# Design review: a helical minibinder against a bacterial DUF2294 protein

The target is a bacterial DUF2294 domain-containing protein, and the binder has 79 residues. All structures and outcomes here come from computational predictions of the complex, and none is measured.

Target sequence: MENSSHFEEEKKTIAHFAGIFLKQEFGFPPKSLKVLMDHDLVVIRVDNFLSPAEIEMGKEKRDTSLIHEMYSNLFNKVKSSLVDRINQITSKKTISSEISINIETRVLIMTFFLFTNLIEKE

Starting design: GPEEEIKKLSEILDKIQKKVGDPDNIEIVDNMLEEAKKILLDVAKKKLSKEQRARLLDLDHQFRKLEYSSMEVKELYNQ

A model of the two together, with the target as the first chain:
């Protein structure tokens, strides 16, 4: 099974692209981004994604909802670009994508589900 | 009040946006970024309407992007 070496190059390329793109679009801190992969899955995890102002506002429960809505809207604006680049790097098609926003743990996770033909990997 | 501070923050961020790409403006941009950051944190602690909070979150994200842009300019010219 050669996928650990193969995924390492793809993970590195995705991390480089996503790091630049998300820093420019979201202002995420350097070194806050990690990429995880499997045959049918790309996960982009951003740790400590909240700014000091968002941390202060997040102390109020109703403002947690506003922060969630804002990041969901930002993701919807940029996800086609991320999908296109992930498809290009992996030579696969993204069939769905999701975002998970946890204000309490300050972790944001973007998940891209890929179509793959596992029969060929036999 | 909060409305006046939010309006002032928006005006400062607009000024930064116009100046941030020019290395001659690095020090001026830094000073404006410091002022904007102070206003952001002060307003974030206050009682705000839902609309004011949404505006503040949008301005905070503009601020973060401008900070990143200023850092890139500094790295190119501060060797």
């Amino acid at each position: 099974m050669e996928n650990s070496s193969h995924f390492e190059e793809e993970k590195k390329t995705i991390a480089h692209f996503a790091g630049i793109f998300l820093k420019q679009e979201f202002g995420f801190p350097p070194k806050s981004l990690k990429v995880l992969m499997d045959h049918d899955l790309v996960v982009i995890r951003v740790d400590n994604f909240l700014s000091p102002a968002e941390i202060e506002m997040g102390k109020e429960k109703r403002d947690t909802s506003l922060i969630h809505e804002m990041y969901s809207n930002l993701f919807n604006k940029v996800k086609s670009s991320l999908v296109d680049r992930i498809n290009q790097i992996t030579s696969k098609k993204t069939i769905s994508s999701e975002i998970s926003i946890n204000i309490e743990t300050r972790v944001l996770i973007m998940t891209f589900f890929l179509f793959t033909n596992l029969i060929e990997k036999e | 009040g909060p409305e006046e501070e939010i309006k002032k923050l928006s005006e400062i961020l607009d000024k930064i946006q116009k100046k941030v790409g020019d290395p001659d403006n690095i020090e001026i941009v830094d000073n404006m970024l410091e002022e904007a950051k102070k206003i952001l944190l002060d307003v974030a602690k206050k009682k705000l309407s839902k609309e004011q909070r949404a505006r503040l979150l949008d301005l905070d994200h503009q601020f973060r992007k401008l900070e990143y842009s200023s850092m890139e300019v500094k790295e190119l010219y501060n060797q």

The binder's second helix rests Leu41, Ala44 and Lys45 against the target's Pro52, Ala53 and Glu56. Its third helix runs from the target's Asp63 and Leu66, past Met57 and Glu54, to Lys23 and Gln24. Mutations are always in the binder, and the contact partners named are the target's. Each variant is made from, and compared with, the baseline, the best design so far.

## The start of helix 3

Variant 1 is Leu40Ala/Leu48Ala/Arg53Asn. Leu40 grazes Ala53, Leu48 has no steady partner, and Arg53 forms a salt bridge with Asp63 near the target's Arg62. The variant comes out ahead in the prediction and becomes the baseline. Asn53 hydrogen-bonds to Asp63, and the Ala48 backbone to Arg62. Relief of charge repulsion may help, though no mutation is isolated.

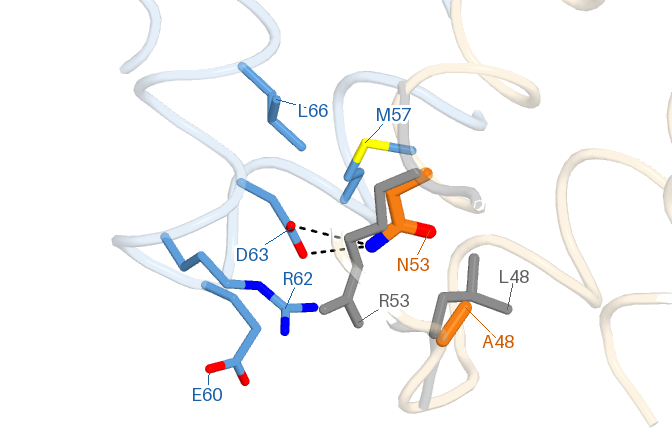
Arg53Asn and Leu48Ala near the target's Arg62 and Asp63, with old side chains gray, new ones orange and target residues blue. Only one of the repeated predictions is pictured each time, with dashes for its possible hydrogen bonds; the text follows the consensus of the predictions, so the two can differ.

Variant 2, Lys50Phe/Asn53Arg/Met71Lys, changes residues touching Leu66, Asp63 and Pro30, respectively. The prediction is about level. Phe50 still meets Leu66 and the salt bridge returns, while the Arg62 hydrogen bond and Pro30 contact disappear. Gains and losses may cancel.

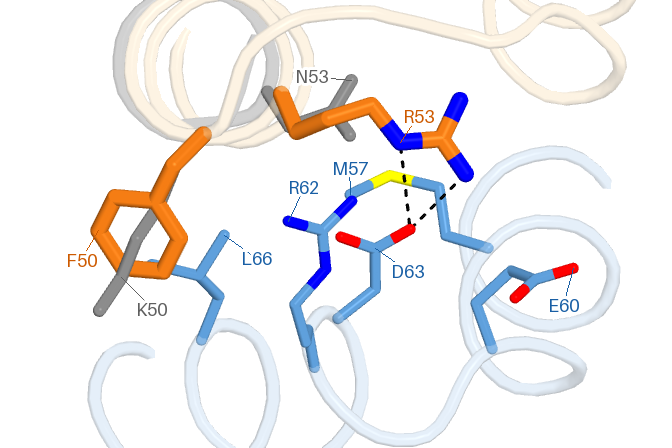
Asn53Arg and Lys50Phe beside the target's Arg62, Asp63 and Leu66.

## The centre, around Ser51 and Glu54

In variant 3, Lys15Asn/Ala40Ile/Asp60His, Lys15 has no steady partner, Ala40 skims Ala53, and Asp60 hydrogen-bonds to Ser51 beside the like-charged Glu54. It falls far behind. His60 bonds to Glu54 and Ile40 reaches Met57, but the binder shifts, losing the contacts of Ala44 and Lys45. The added bulk may displace helix 2.

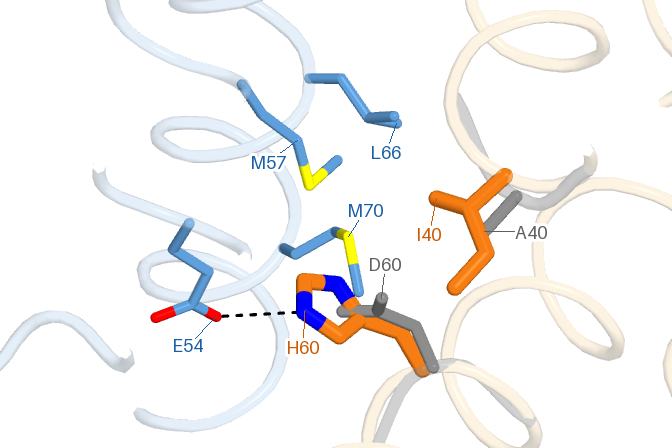
Asp60His and Ala40Ile with the target's Glu54, Met57 and Met70.

Variant 4 is Lys37Leu/Arg64Asn/Tyr68Glu. Lys37 makes no steady contact, and Tyr68 lies against Lys23 and Gln24. Arg64 pairs with Glu54 and hydrogen-bonds to Tyr71 and the Gly27 and Phe49 backbones. The variant lands far behind, without a reliable pose. Asparagine probably lacks the reach and charge to sustain that network.

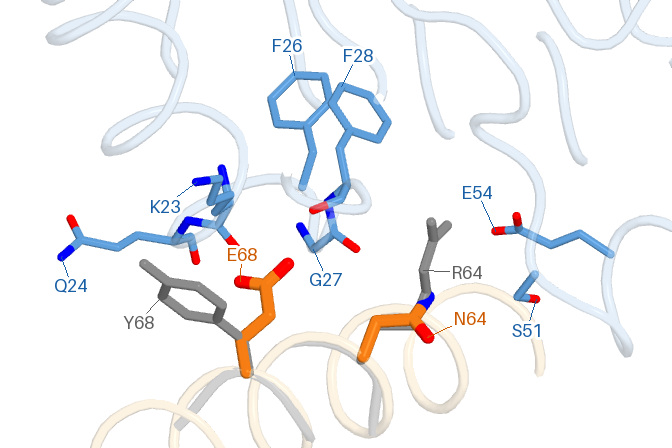
Arg64Asn and Tyr68Glu near the target's Lys23, Gln24, Gly27 and Glu54.

Variant 5, Asp60Ala/His61Arg/Arg64Phe, replaces the Ser51 partner, the histidine resting on Phe26 and Leu74, and the arginine paired with Glu54. The prediction puts it far behind and cannot place it confidently. Neither alanine nor phenylalanine offers side-chain hydrogen bonds, a likely cost here.

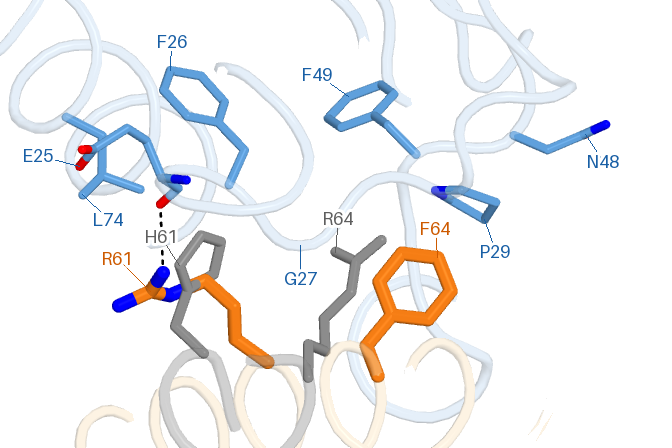
Arg64Phe and His61Arg near the target's Phe26, Phe49 and Leu74.

## The Met57 patch and its neighbours

Variant 6 is Asn53Ile/Leu57Ile/Tyr68Phe. Asn53 bonds to Asp63, Tyr68 meets Lys23 and Gln24, and Leu57 sits among Met57, Leu66, Ile67 and Met70. It roughly ties with the baseline. Ile57 keeps those partners, Ile53 trades the hydrogen bond for packing, and Phe68 retains Lys23, suggesting that these sites accept such nonpolar substitutes.

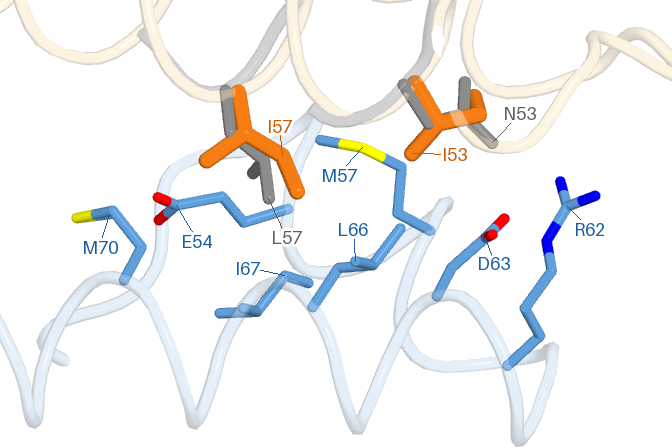
Leu57Ile and Asn53Ile against the target's Met57, Leu66, Ile67 and Met70.

Variant 7, Leu41Phe/Leu57Met/Met71Phe, alters contacts with Pro52 and Glu56, the Met57 patch, and Pro30, respectively. It comes out behind. Phe41 keeps its partners, but the new methionine exchanges Leu66 for Glu54, and Phe71 loses Pro30. Poorer nonpolar packing is a plausible cause.

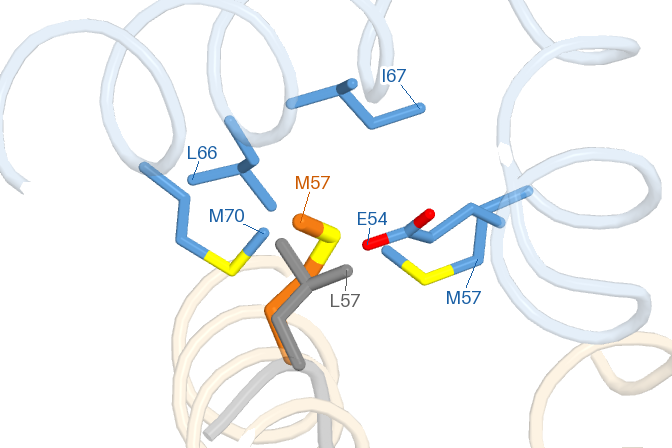
Leu57Met among the target's Glu54, Met57, Leu66 and Ile67.

## Along the middle of helix 3

Variant 8 is Ala40Lys/Arg64Leu/Lys65Gln. Ala40 brushes Ala53, Lys65 brushes Gln24 and Glu25, and Arg64 holds its polar network. The variant trails by a wide margin, with no dependable pose. Suspicion falls on Leu64, which cannot form a salt bridge.

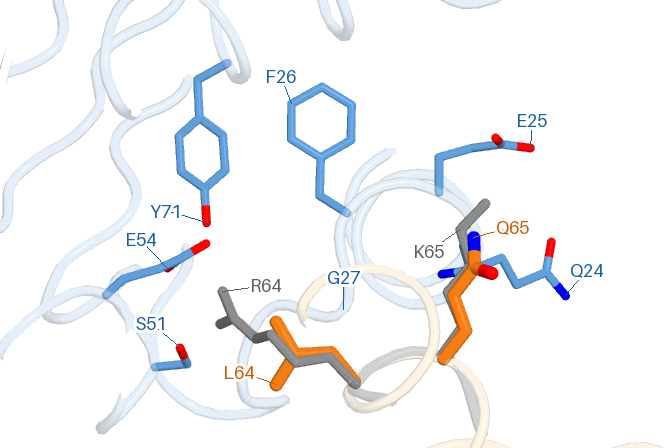
Arg64Leu and Lys65Gln near the target's Gln24, Glu25, Glu54 and Tyr71.

Variant 9, Ala48Asp/Asn53Ile/His61Trp, changes the residues meeting Arg62, Asp63, and Phe26 with Leu74. It too is far behind, its placement uncertain. Ile53 was tolerated in variant 6, so the bulk of Trp61 or the charge of Asp48 is a likelier cause.

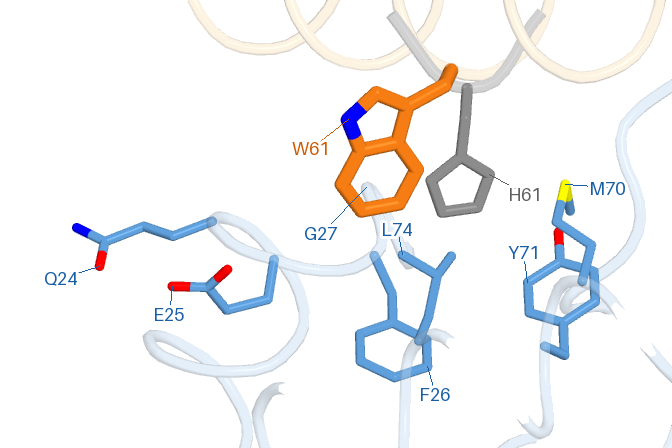
His61Trp near the target's Phe26, Met70 and Leu74.

In variant 10, Ala44Val/Asp60Tyr/Arg64His, the original residues touch Ala53 and Glu56, Ser51, and the Glu54 site, respectively. The result is far behind, and no convincing complex forms. Histidine probably cannot span arginine's partners, and the other two mutations may crowd the interface.

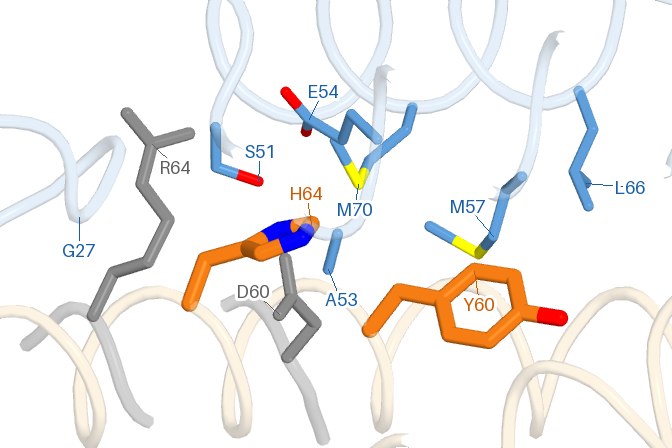
Arg64His and Asp60Tyr near the target's Ser51, Glu54 and Met57.

Variant 11 is Leu41Ile/Asp60Leu/His61Ser. Leu41 lies on Pro52 and Glu56, Asp60 bonds to Ser51, and His61 meets Phe26 and Leu74. The prediction leaves it far behind. The binder docks differently, with Leu60 on Met57 and Leu66, while Ile41 and Ser61 make only glancing contacts. The Ser51 bond may help set the original orientation.

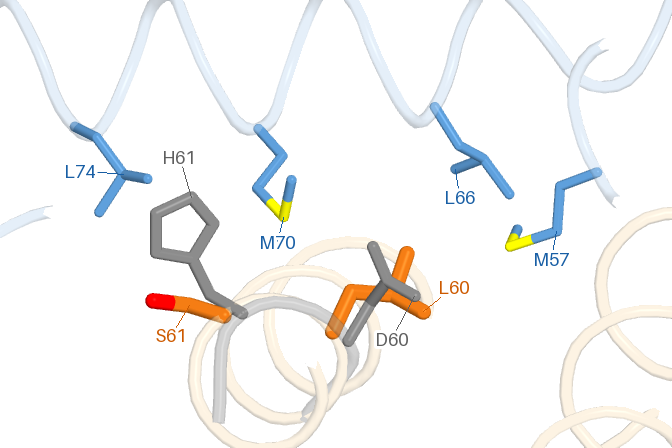
Asp60Leu and His61Ser with the target's Met57, Leu66, Met70 and Leu74.

## The flanks, at Glu56 and Phe26

Variant 12, Leu41His/Lys45Gln/Tyr68Val, replaces two residues touching Glu56 and the ring against Lys23 and Gln24. It falls behind. His41 and Gln45 keep their partners, and Val68 touches Lys23 and Gly27. The contacts change too little to explain the drop.

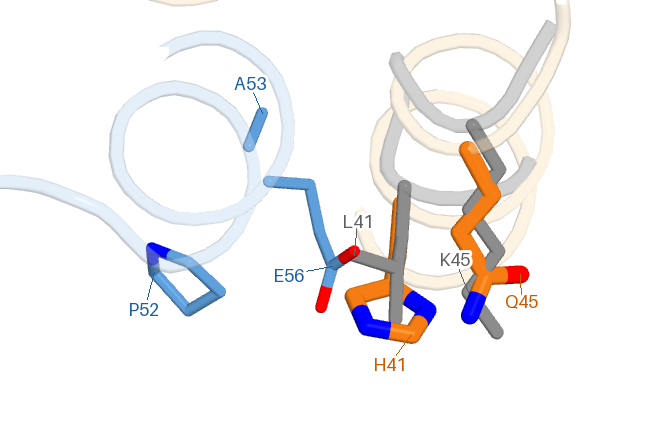
Leu41His and Lys45Gln beside the target's Pro52, Ala53 and Glu56.

Variant 13 is Asn53Ile/Asp60Phe/His61Val, at residues that meet Asp63, Ser51, and Phe26 with Leu74. It comes out behind the baseline. Phe60 settles on Met57 and Met70, Ile53 moves to Glu69, and Val61 keeps only Phe26. As in variant 3, the binder shifts and Ala44 and Lys45 disengage, perhaps because a ring displaces Asp60.

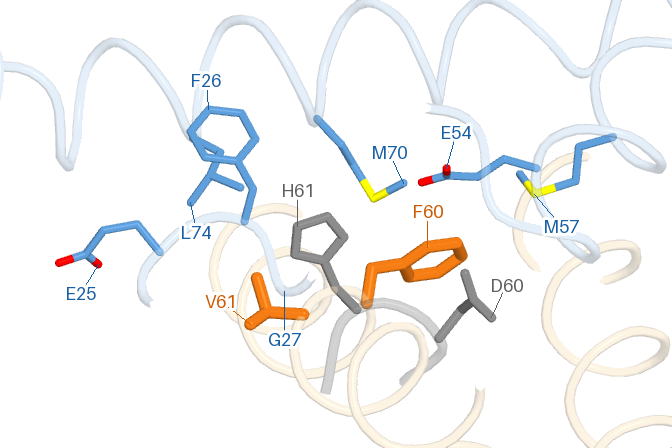
His61Val and Asp60Phe with the target's Phe26, Met57 and Met70.

Variant 14, Asn25Tyr/His61Gln/Asn78Gly, changes two loop residues without steady partners and the histidine on Phe26 and Leu74. It moves ahead in the prediction, and all three mutations join the baseline. Gln61 keeps Leu74 and hydrogen-bonds to the Phe26 backbone. That bond is the likeliest gain, although the loop mutations, still without steady contacts, could act indirectly.

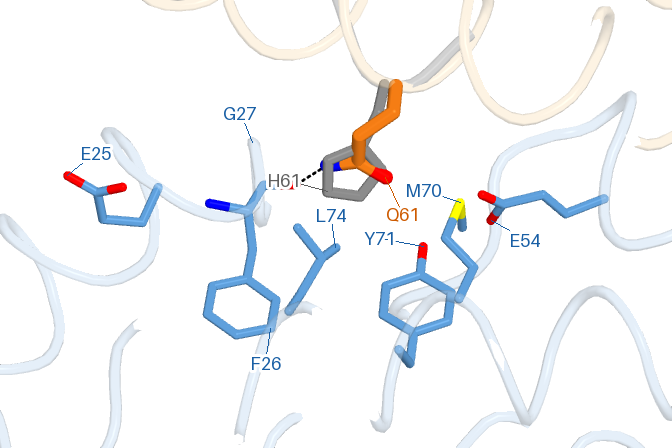
His61Gln beside the target's Phe26 and Leu74.

## Where helices 2 and 3 meet the target together

Variant 15 is Ala44Tyr/Ala48Leu/Arg64Lys. Ala44 sits against Ala53 and Glu56, Ala48 bonds to Arg62, and Arg64 pairs with Glu54. It drops far behind, with no trustworthy pose. Lysine keeps the charge but lacks arginine's fan of hydrogen-bond donors, and Tyr44 may not fit.

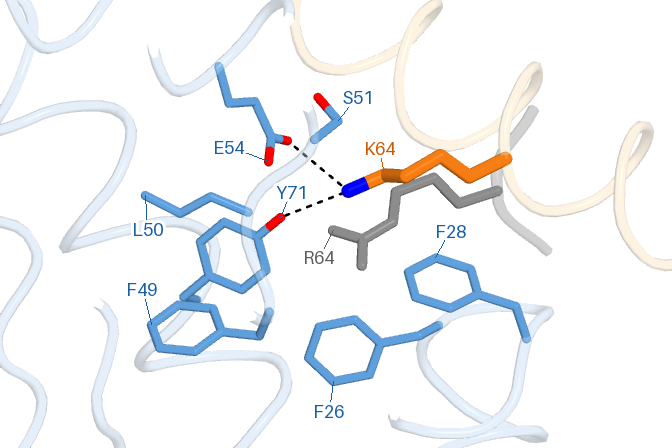
Arg64Lys near the target's Phe49, Ser51, Glu54 and Tyr71.

Variant 16, Ala44Tyr/Ser49Gln/Leu56Met, changes the same alanine, a serine grazing Arg62 and a leucine on Met57. Again the outcome is far behind and the docking unresolved. With Arg64 intact here, crowding by Tyr44 looks more plausible, though it is never tested alone.

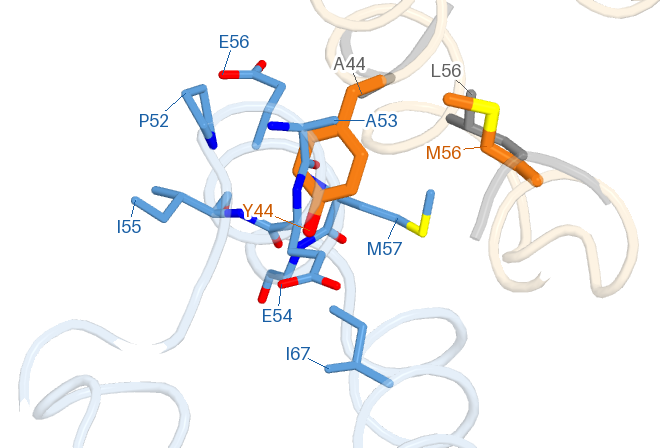
Ala44Tyr and Leu56Met near the target's Ala53, Glu56 and Met57.

Variant 17 is Asn53Phe/Ala54Arg/Leu57Arg. Asn53 bonds to Asp63, Ala54 skims Leu66, and Leu57 fills the nonpolar patch. The prediction places it far behind. Arg54 and Arg57 form salt bridges with Glu69 and Glu54, but position 57 gives up Met57, Leu66 and Ile67, and the Arg62 bond goes. The new charge pairs apparently cannot repay these losses.

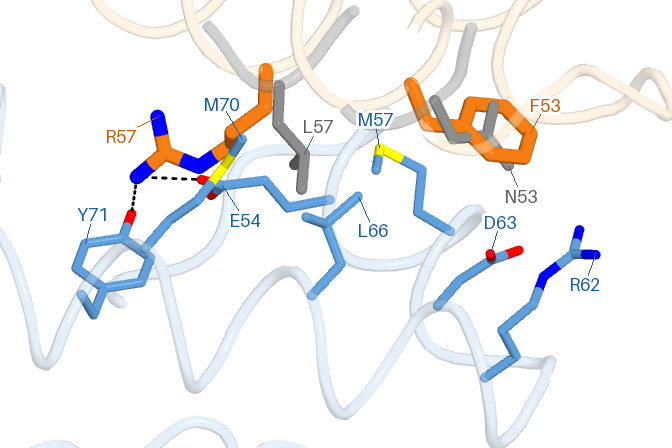
Leu57Arg and Asn53Phe with the target's Glu54, Met57, Asp63 and Tyr71.

Variant 18, Leu41Tyr/Ala48Gln/Asp60Arg, replaces partners of Pro52 and Glu56, Arg62, and Ser51, respectively. It ends far behind, lacking a credible pose. Although arginine could complement Glu54, it may be too long here and would sit one turn from the binder's own Arg64.

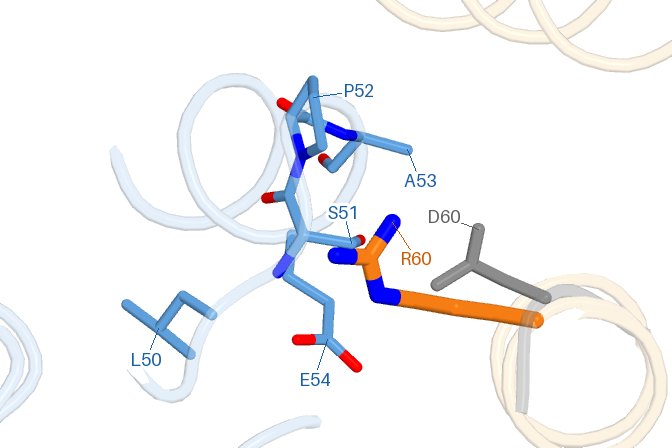
Asp60Arg near the target's Ser51, Ala53 and Glu54.

## The resulting design

Variant 14 is the best overall, far ahead of the start in the prediction and with a confidently modelled interface. It carries Asn25Tyr/Leu40Ala/Leu48Ala/Arg53Asn/His61Gln/Asn78Gly.

Final design: GPEEEIKKLSEILDKIQKKVGDPDYIEIVDNMLEEAKKIALDVAKKKASKEQNARLLDLDQQFRKLEYSSMEVKELYGQ

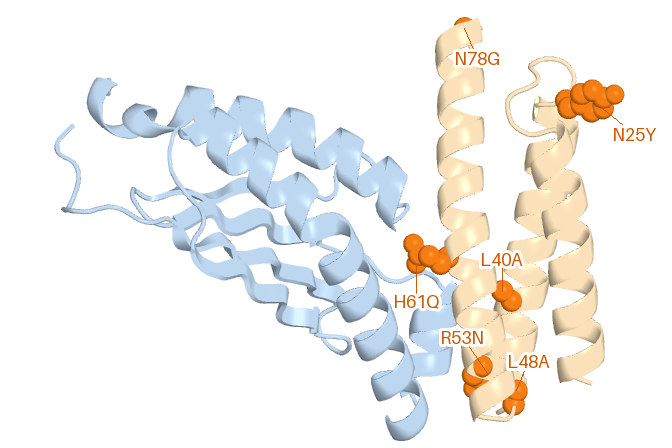
The final complex, with the target pale blue, the binder pale orange and side chains that differ from the start as orange spheres.

## What this target wants

The predictions favor a polar centre. The binder's Arg64 ties together the target's Glu54, Tyr71 and Phe49 backbone, while its Asp60 bonds to Ser51 despite the nearby negative charge. Every variant replacing either falls behind, always alongside other mutations. Glutamine at binder position 61 adds a bond to the target's Phe26 backbone.

Beside that centre, they favor leucine or isoleucine at binder position 57, covering the target's Met57, Leu66, Ile67 and Met70. On the binder's flanks, the best design keeps Leu41, a small Ala44, a backbone hydrogen bond from Ala48 and an aromatic ring at 68. Position 53 is more permissive, with asparagine, arginine and isoleucine all appearing in competitive designs.

The predictions argue against bulk at binder positions 44 and 60, tryptophan at 61, and trading the nonpolar packing at 57 for salt bridges.